# Designing a minibinder against a Suppressor of forked domain

The target is a Suppressor of forked domain-containing protein from Rhabditida, and the sequence used may be just one domain of it.

Target sequence: MAGSSILTPERRIELNPFDIDAWNLILRESQARPIDQARNFYEKLVTQFPNAGRYWKAYIEHELRGKNFENVENVG

The binder is a helical miniprotein of 89 residues.

Starting design: DLEDLLRLARRFRRFALRKVKNGKLRRQVIKIFRRLRKKIARARAKHPHDPEALSAEVRRLIRQAADKVFDIIDEDEEEQEEEAARRSQ

The predicted pose of the binder on its target:
Amino acid sequence: MAGSSILTPERRIELNPFDIDAWNLILRESQARPIDQARNFYEKLVTQFPNAGRYWKAYIEHELRGKNFENVENVG
Amino acid sequence: DLEDLLRLARRFRRFALRKVKNGKLRRQVIKIFRRLRKKIARARAKHPHDPEALSAEVRRLIRQAADKVFDIIDEDEEEQEEEAARRSQ
């Protein structure tokens, strides 16, 4: 099965949980999705790096995103 | 949804108090979360039968508190960097 020489970021963190570059790639993708689709990743991220303030900031800001009076039903 | 928001706030408080080293700044963090708890209690009294309105208000309140706490975290880190620089000289 080809592909072992080019790994997805998701596979990279399975093989090495301290592969920061892979975590950051997934974070970038996750930030473009609704919180319902990103929450499980954020939980993994802050569990793996509990003292990383920037990861907590990304999580909190995405969970609490209130852009204007026209909030989408991502939380409802 | 409201319970998830409250759980998130509790975990964030724990992180913030672990992260901030300066004692005065830590007391400011504690005060922010104490005020947040009071504001949430008032929001619950205002919206006893409207869970969507309550959740929206609580989300806004937590966001405002979080912005202040992140400013404090940045200030604490800056103070620690300045202190370290003074010691190396």
């Amino acid at each position: 099965m080809a592909g072992s020489s080019i790994l997805t970021p998701e596979r990279r963190i399975e093989l090495n949980p301290f592969d920061i570059d892979a975590w950051n790639l997934i974070l970038r993708e996750s930030q473009a999705r609704p919180i319902d689709q990103a929450r499980n990743f954020y939980e993994k991220l802050v569990t793996q790096f509990p003292n990383a303030g920037r990861y907590w900031k990304a999580y909190i800001e995405h969970e609490l995103r209130g852009k204007n009076f026209e909030n989408v039903e991502n939380v409802g | 949804d409201l319970e998830d928001l409250l759980r998130l706030a509790r975990r964030f408080r724990r992180f913030a108090l672990r992260k901030v080293k300066n004692g005065k700044l830590r007391r400011q963090v504690i005060k922010i979360f104490r005020r947040l708890r009071k504001k949430i209690a008032r929001a619950r009294a205002k919206h006893p039968h409207d869970p969507e309105a309550l959740s929206a208000e609580v989300r806004r309140l937590i966001r405002q508190a979080a912005d202040k706490v992140f400013d404090i975290i940045d200030e604490d880190e800056e103070e620690q960097e300045e202190e370290a620089a003074r010691r190396s000289q």

The site is largely helical. Target residues W56, Y59, I60 and L64 form a hydrophobic surface, bordered by charged side chains such as R39, E43, K57 and E63, with the P50–A52 loop at one end. The binder faces it with helices 1 and 3.

Every structure here is computed, and every outcome is a prediction about binding rather than a measurement. Each trial makes substitutions in the binder and is compared with the running best, initially the starting design.

## Trial 1: R18Q

R18Q leaves predicted binding about unchanged. Binder R18, in helix 1, forms a hydrogen bond with N51 in the target loop, whereas the shorter, neutral glutamine holds no steady contact. That bond seems to contribute little in the starting design, which remains the running best.

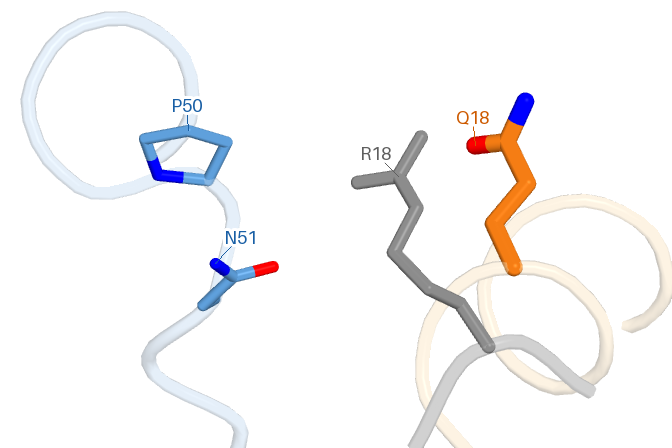
R18Q near target P50 and N51, with the old side chain gray, the new one orange and target residues blue. Throughout, dashed lines are the polar contacts of just the one model drawn; the discussion ignores those that don't recur across predictions.

## Trial 2: R18K

The calculation is indifferent to R18K. Lysine preserves the positive charge but also loses the hydrogen bond to target N51, again suggesting that the bond is dispensable at this stage. The substitution is not kept.

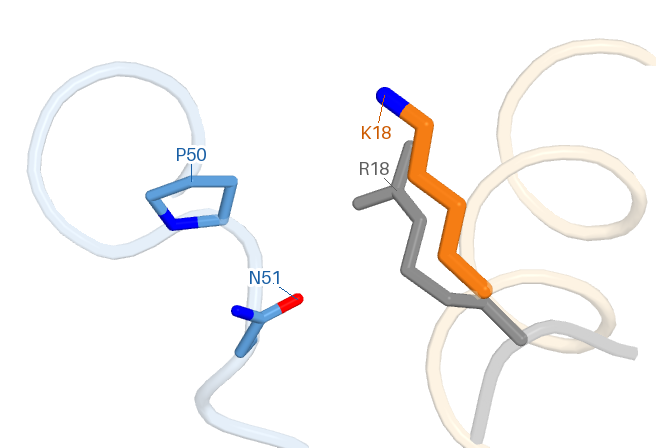
R18K beside target P50 and N51.

## Trial 3: R11G

R11G is strongly favored by the calculation. Binder R11, in helix 1, forms a salt bridge with target E43 and lies against W56, while glycine only grazes W56. Elsewhere, binder D4 gains contact and a salt bridge with target R39, and binder R18 gains a hydrogen bond to the backbone of target P50.

Glycine usually destabilizes a helix, and a salt bridge is lost, so why the gain? One inference is that the bulky arginine keeps helix 1 from settling against the target. R11G enters the running best.

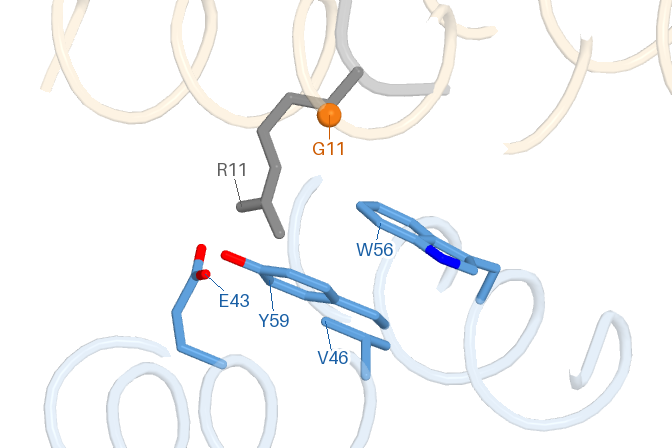
R11G with target E43, V46, W56 and Y59.

## Trial 4: R18F

With R18F, the design is predicted to bind worse. Arginine now donates a hydrogen bond to the backbone of target P50, which phenylalanine cannot do; the ring merely brushes N51. Since glutamine and lysine are tolerated in the starting design, either this polar loop suits a ring poorly or R18 matters more after R11G. Arginine stays.

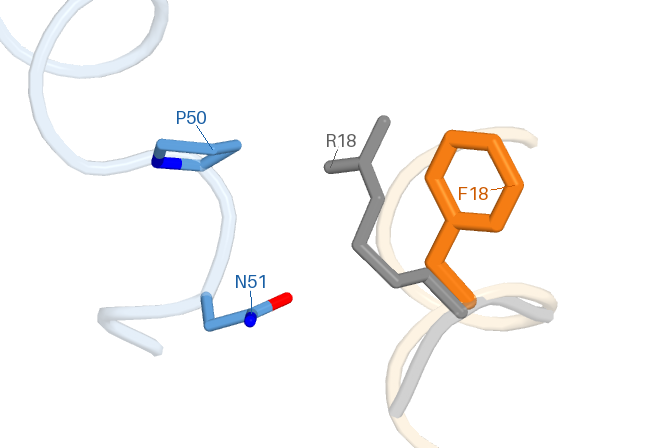
R18F next to target P50 and N51.

## Trial 5: D4P

D4P is computed to be favorable. Proline gives up the salt bridge with target R39 but still rests against that residue. New contacts appear between binder L8 and target L64, binder F70 and target W56, and, through a hydrogen bond, binder K19 and the backbone of target N51.

Proline is often accommodated in the first turn of a helix, where its rigidity may help position helix 1. It is carried forward.

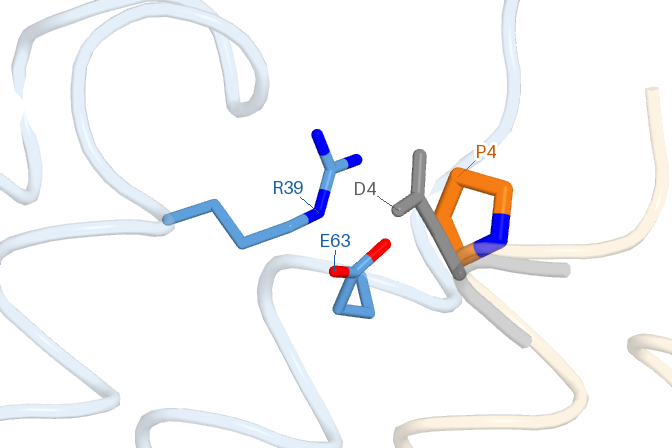
D4P with target R39 and E63.

## Trial 6: F15Y

F15Y makes no appreciable difference to predicted binding. Binder F15, in helix 1, covers target N51, G53 and W56, and tyrosine does likewise while also reaching P50. However, the recently gained contacts of binder L8 and K19 disappear. The hydroxyl seems to offer no net benefit, and phenylalanine remains.

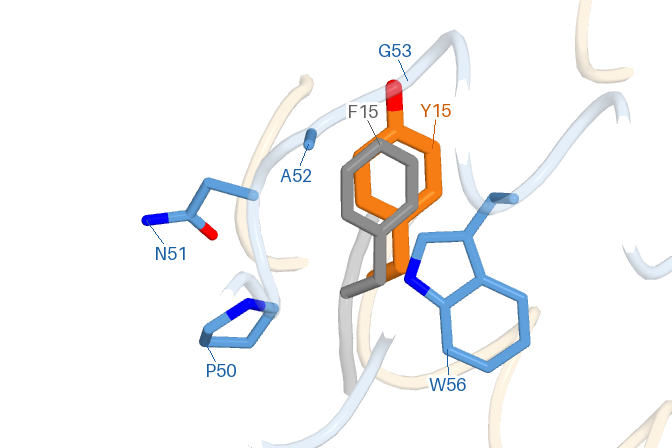
F15Y against target P50, N51, A52, G53 and W56.

## Trial 7: L8V+R14G+R37D+A66T

The calculation favors L8V+R14G+R37D+A66T. In helix 1, the smaller V8 retains leucine's contacts with target Y59, I60 and E63, and trades L64 for W56. In helix 3, T66 touches target I60, as alanine does. Positions 14 (helix 1) and 37 (helix 2) have no steady target contact before or after.

Binder L5 now meets target E63 and L64, and binder R59 exchanges its packing against L64 for a hydrogen bond to the E63 backbone. Binder K19 loses its bond to target N51, and F70 its contact with W56. The helices may fit the hydrophobic surface better, but no single substitution can be credited. All four join the running best.

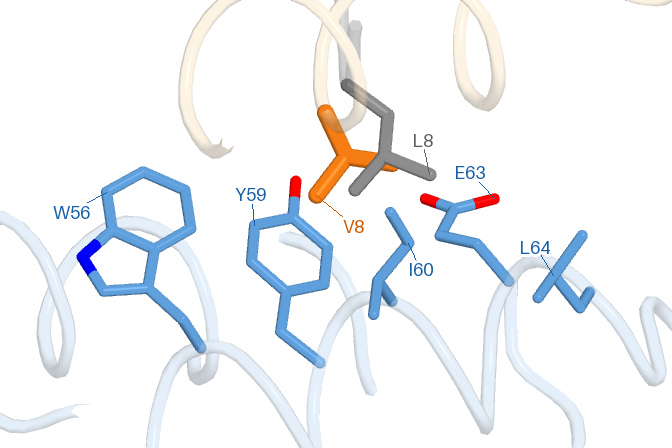
L8V among target W56, Y59, I60, E63 and L64.

## Trial 8: F70L

F70L is computed to be neutral. At this helix 3 position, both phenylalanine and leucine lie against target K57. The hydrocarbon portion of lysine can plausibly partner either, so an aromatic ring appears unnecessary. The running best retains F70.

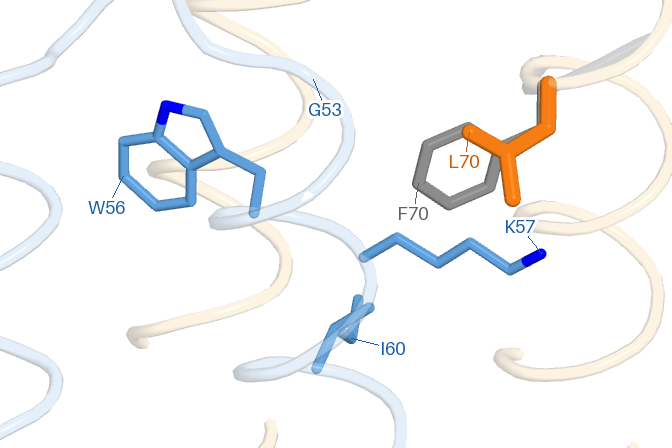
F70L near target G53, W56, K57 and I60.

## Trial 9: F15Q

F15Q is disfavored by the calculation. Phenylalanine spans target N51, A52, G53 and W56, whereas glutamine touches P50 and W56. Binder R18 also loses its hydrogen bonds to P50 and N51, and new packing by binder R59 and F70 does not compensate.

Taken with F15Y, this suggests that position 15 needs a flat ring to cover the surface left open by target G53, which has no side chain. F15 is retained.

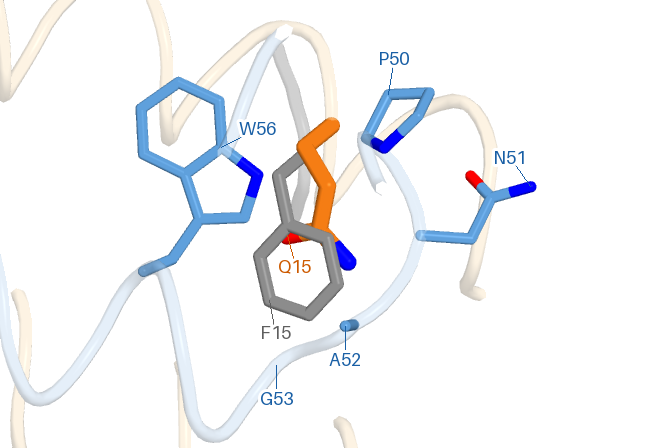
F15Q with target P50, N51, A52, G53 and W56.

## Trial 10: R7A+V8A+R63K+E79L

Predicted binding holds roughly steady with R7A+V8A+R63K+E79L. In helix 1, A7 loses arginine's salt bridge with target E43, and A8 keeps only Y59 from valine's contacts. In helix 3, K63 rests on target L64 as arginine does, and position 79 stays out of steady contact.

The contacts do not explain why these losses cost so little, and the substitutions may offset one another. None is kept.

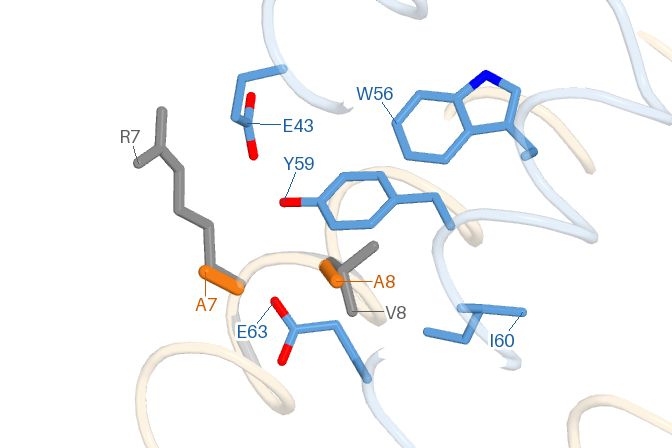
V8A and R7A facing target E43, W56, Y59, I60 and E63.

## Trial 11: I32T+K38R+E79L+S88G

I32T+K38R+E79L+S88G is neither favored nor disfavored by the calculation. Binder positions 32 and 38 lie in helix 2, and 79 and 88 in helix 3. None engages the target steadily in either form, which fits the outcome. The running best is unchanged.

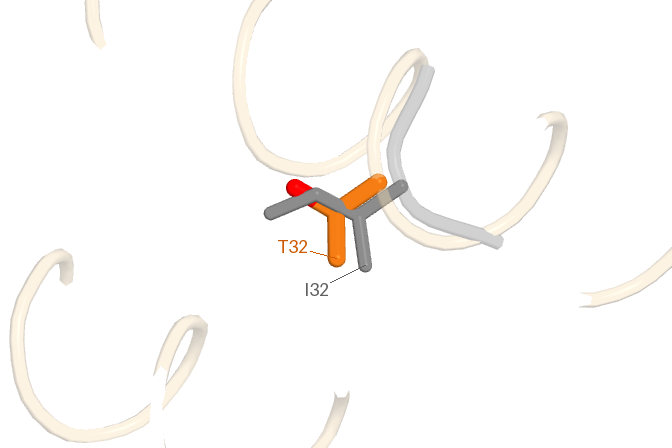
I32T, with no target residue close enough to be drawn.

## Trial 12: I62L

The I62L variant is predicted to bind about as well as the running best. Binder I62, in helix 3, contacts target L64. Leucine preserves that contact and adds I60, while binder V8 loses touch with target W56. These similarly sized hydrophobic side chains seem interchangeable here, and isoleucine stays.

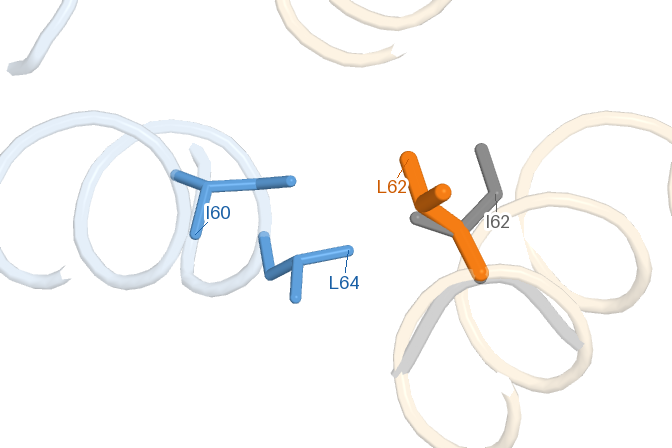
I62L beside target I60 and L64.

## Trial 13: V8Y

V8Y is computed to be highly unfavorable. Tyrosine still reaches target W56, Y59 and I60 but loses E63. Its neighbors suffer too: binder L5 parts from target E63 and L64, and binder F12 from I60.

Leucine, valine and alanine all appear here without such a penalty, so the large ring probably wedges helix 1 away from the target. Valine remains.

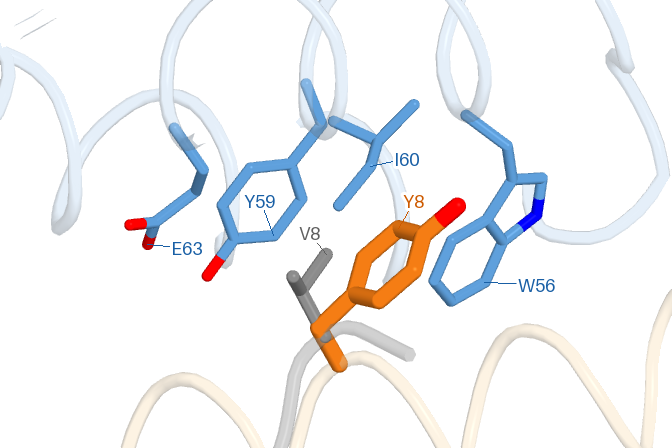
V8Y against target W56, Y59, I60 and E63.

## Trial 14: L61A

L61A has essentially no effect on predicted binding. Although binder position 61 adjoins I62 in helix 3, neither leucine nor alanine makes steady target contact, probably because successive helical residues point in different directions. The substitution is dropped.

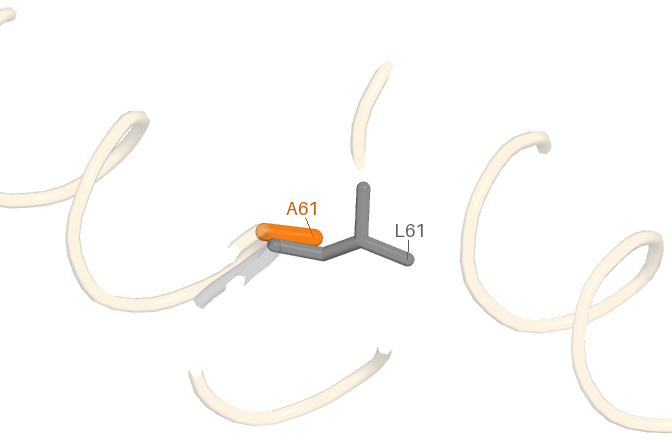
L61A, with no target residue near enough to be shown.

## Trial 15: I62R

With I62R, the design is predicted to bind much worse. Isoleucine sits against target L64, which arginine scarcely reaches. Given that leucine is tolerated, the likely cause is a long, charged side chain in a hydrophobic setting, where shedding water is costly. I62 is retained.

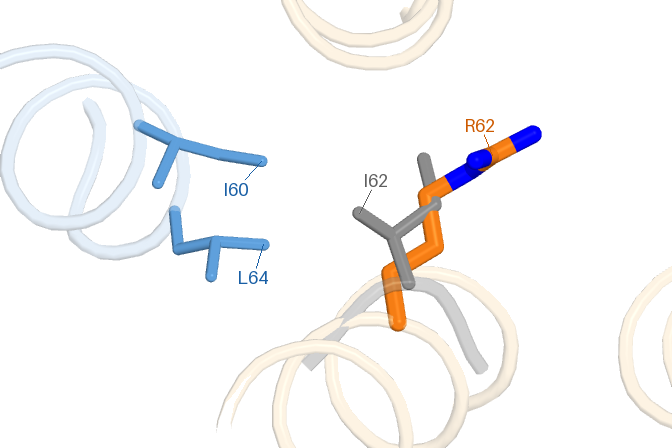
I62R near target I60 and L64.

## Trial 16: L5Y+F12I+R18M+F70I

The calculation strongly disfavors L5Y+F12I+R18M+F70I. Binder Y5 keeps target E63 but loses L64, while I12 preserves phenylalanine's contacts with W56 and I60. M18 only skims target P50 and N51, without arginine's hydrogen bonds, and I70 loses K57. Binder R59 reverts from bonding with the E63 backbone to lying against L64.

Both ends of the interface appear to loosen, though the blame cannot be assigned to one substitution. None is carried forward.

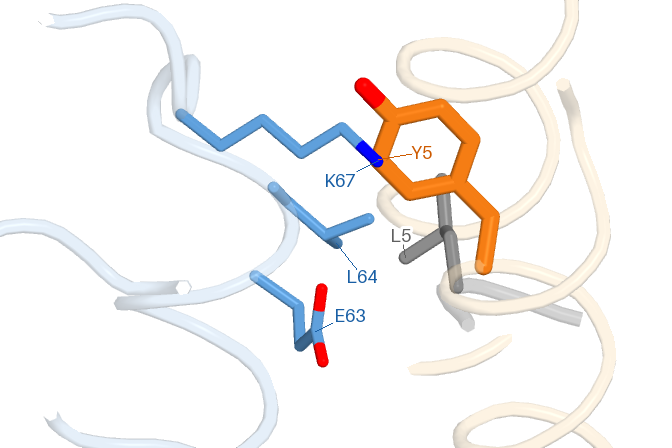
L5Y with target E63, L64 and K67.

## The final design

The overall best comes from trial 7 and carries D4P+L8V+R11G+R14G+R37D+A66T. It is predicted to bind far better than the starting design, and its interface is modelled with confidence.

Final design: DLEPLLRVARGFRGFALRKVKNGKLRRQVIKIFRRLDKKIARARAKHPHDPEALSAEVRRLIRQATDKVFDIIDEDEEEQEEEAARRSQ

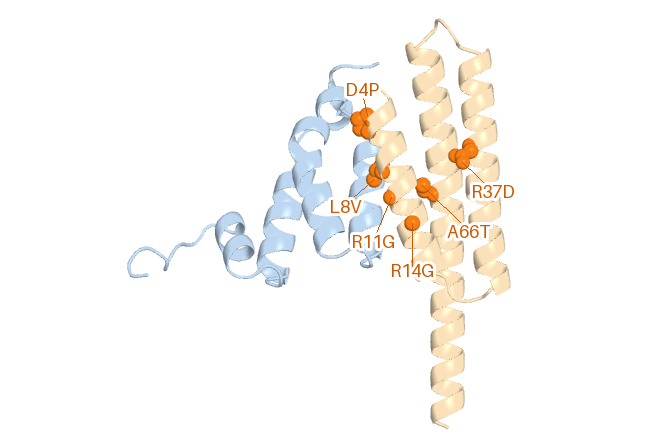
The whole final complex, with the target pale blue, the binder pale orange and side chains that differ from the start as orange spheres.

## What this target wants from a binder

The predictions favor close, mostly hydrophobic packing over target W56, Y59, I60 and L64, supplied by binder L5, V8 and F12 in helix 1 and I62 and T66 in helix 3. They favor a modest aliphatic side chain at position 8, glycine over arginine at 11, an aromatic ring at 15, and isoleucine or leucine at 62.

At the edges, proline at binder position 4 is favored beside target R39, and phenylalanine or leucine at 70 serves against K57. Binder R18 hydrogen-bonds to the P50–N51 loop, R59 to the backbone of E63 and L64, and R7 pairs with E43. Salt bridges are no guarantee of better predicted binding, however, since both R11G and D4P give one up.

The predictions argue against a bulky ring at position 8, glutamine at 15, phenylalanine at 18 and arginine at 62.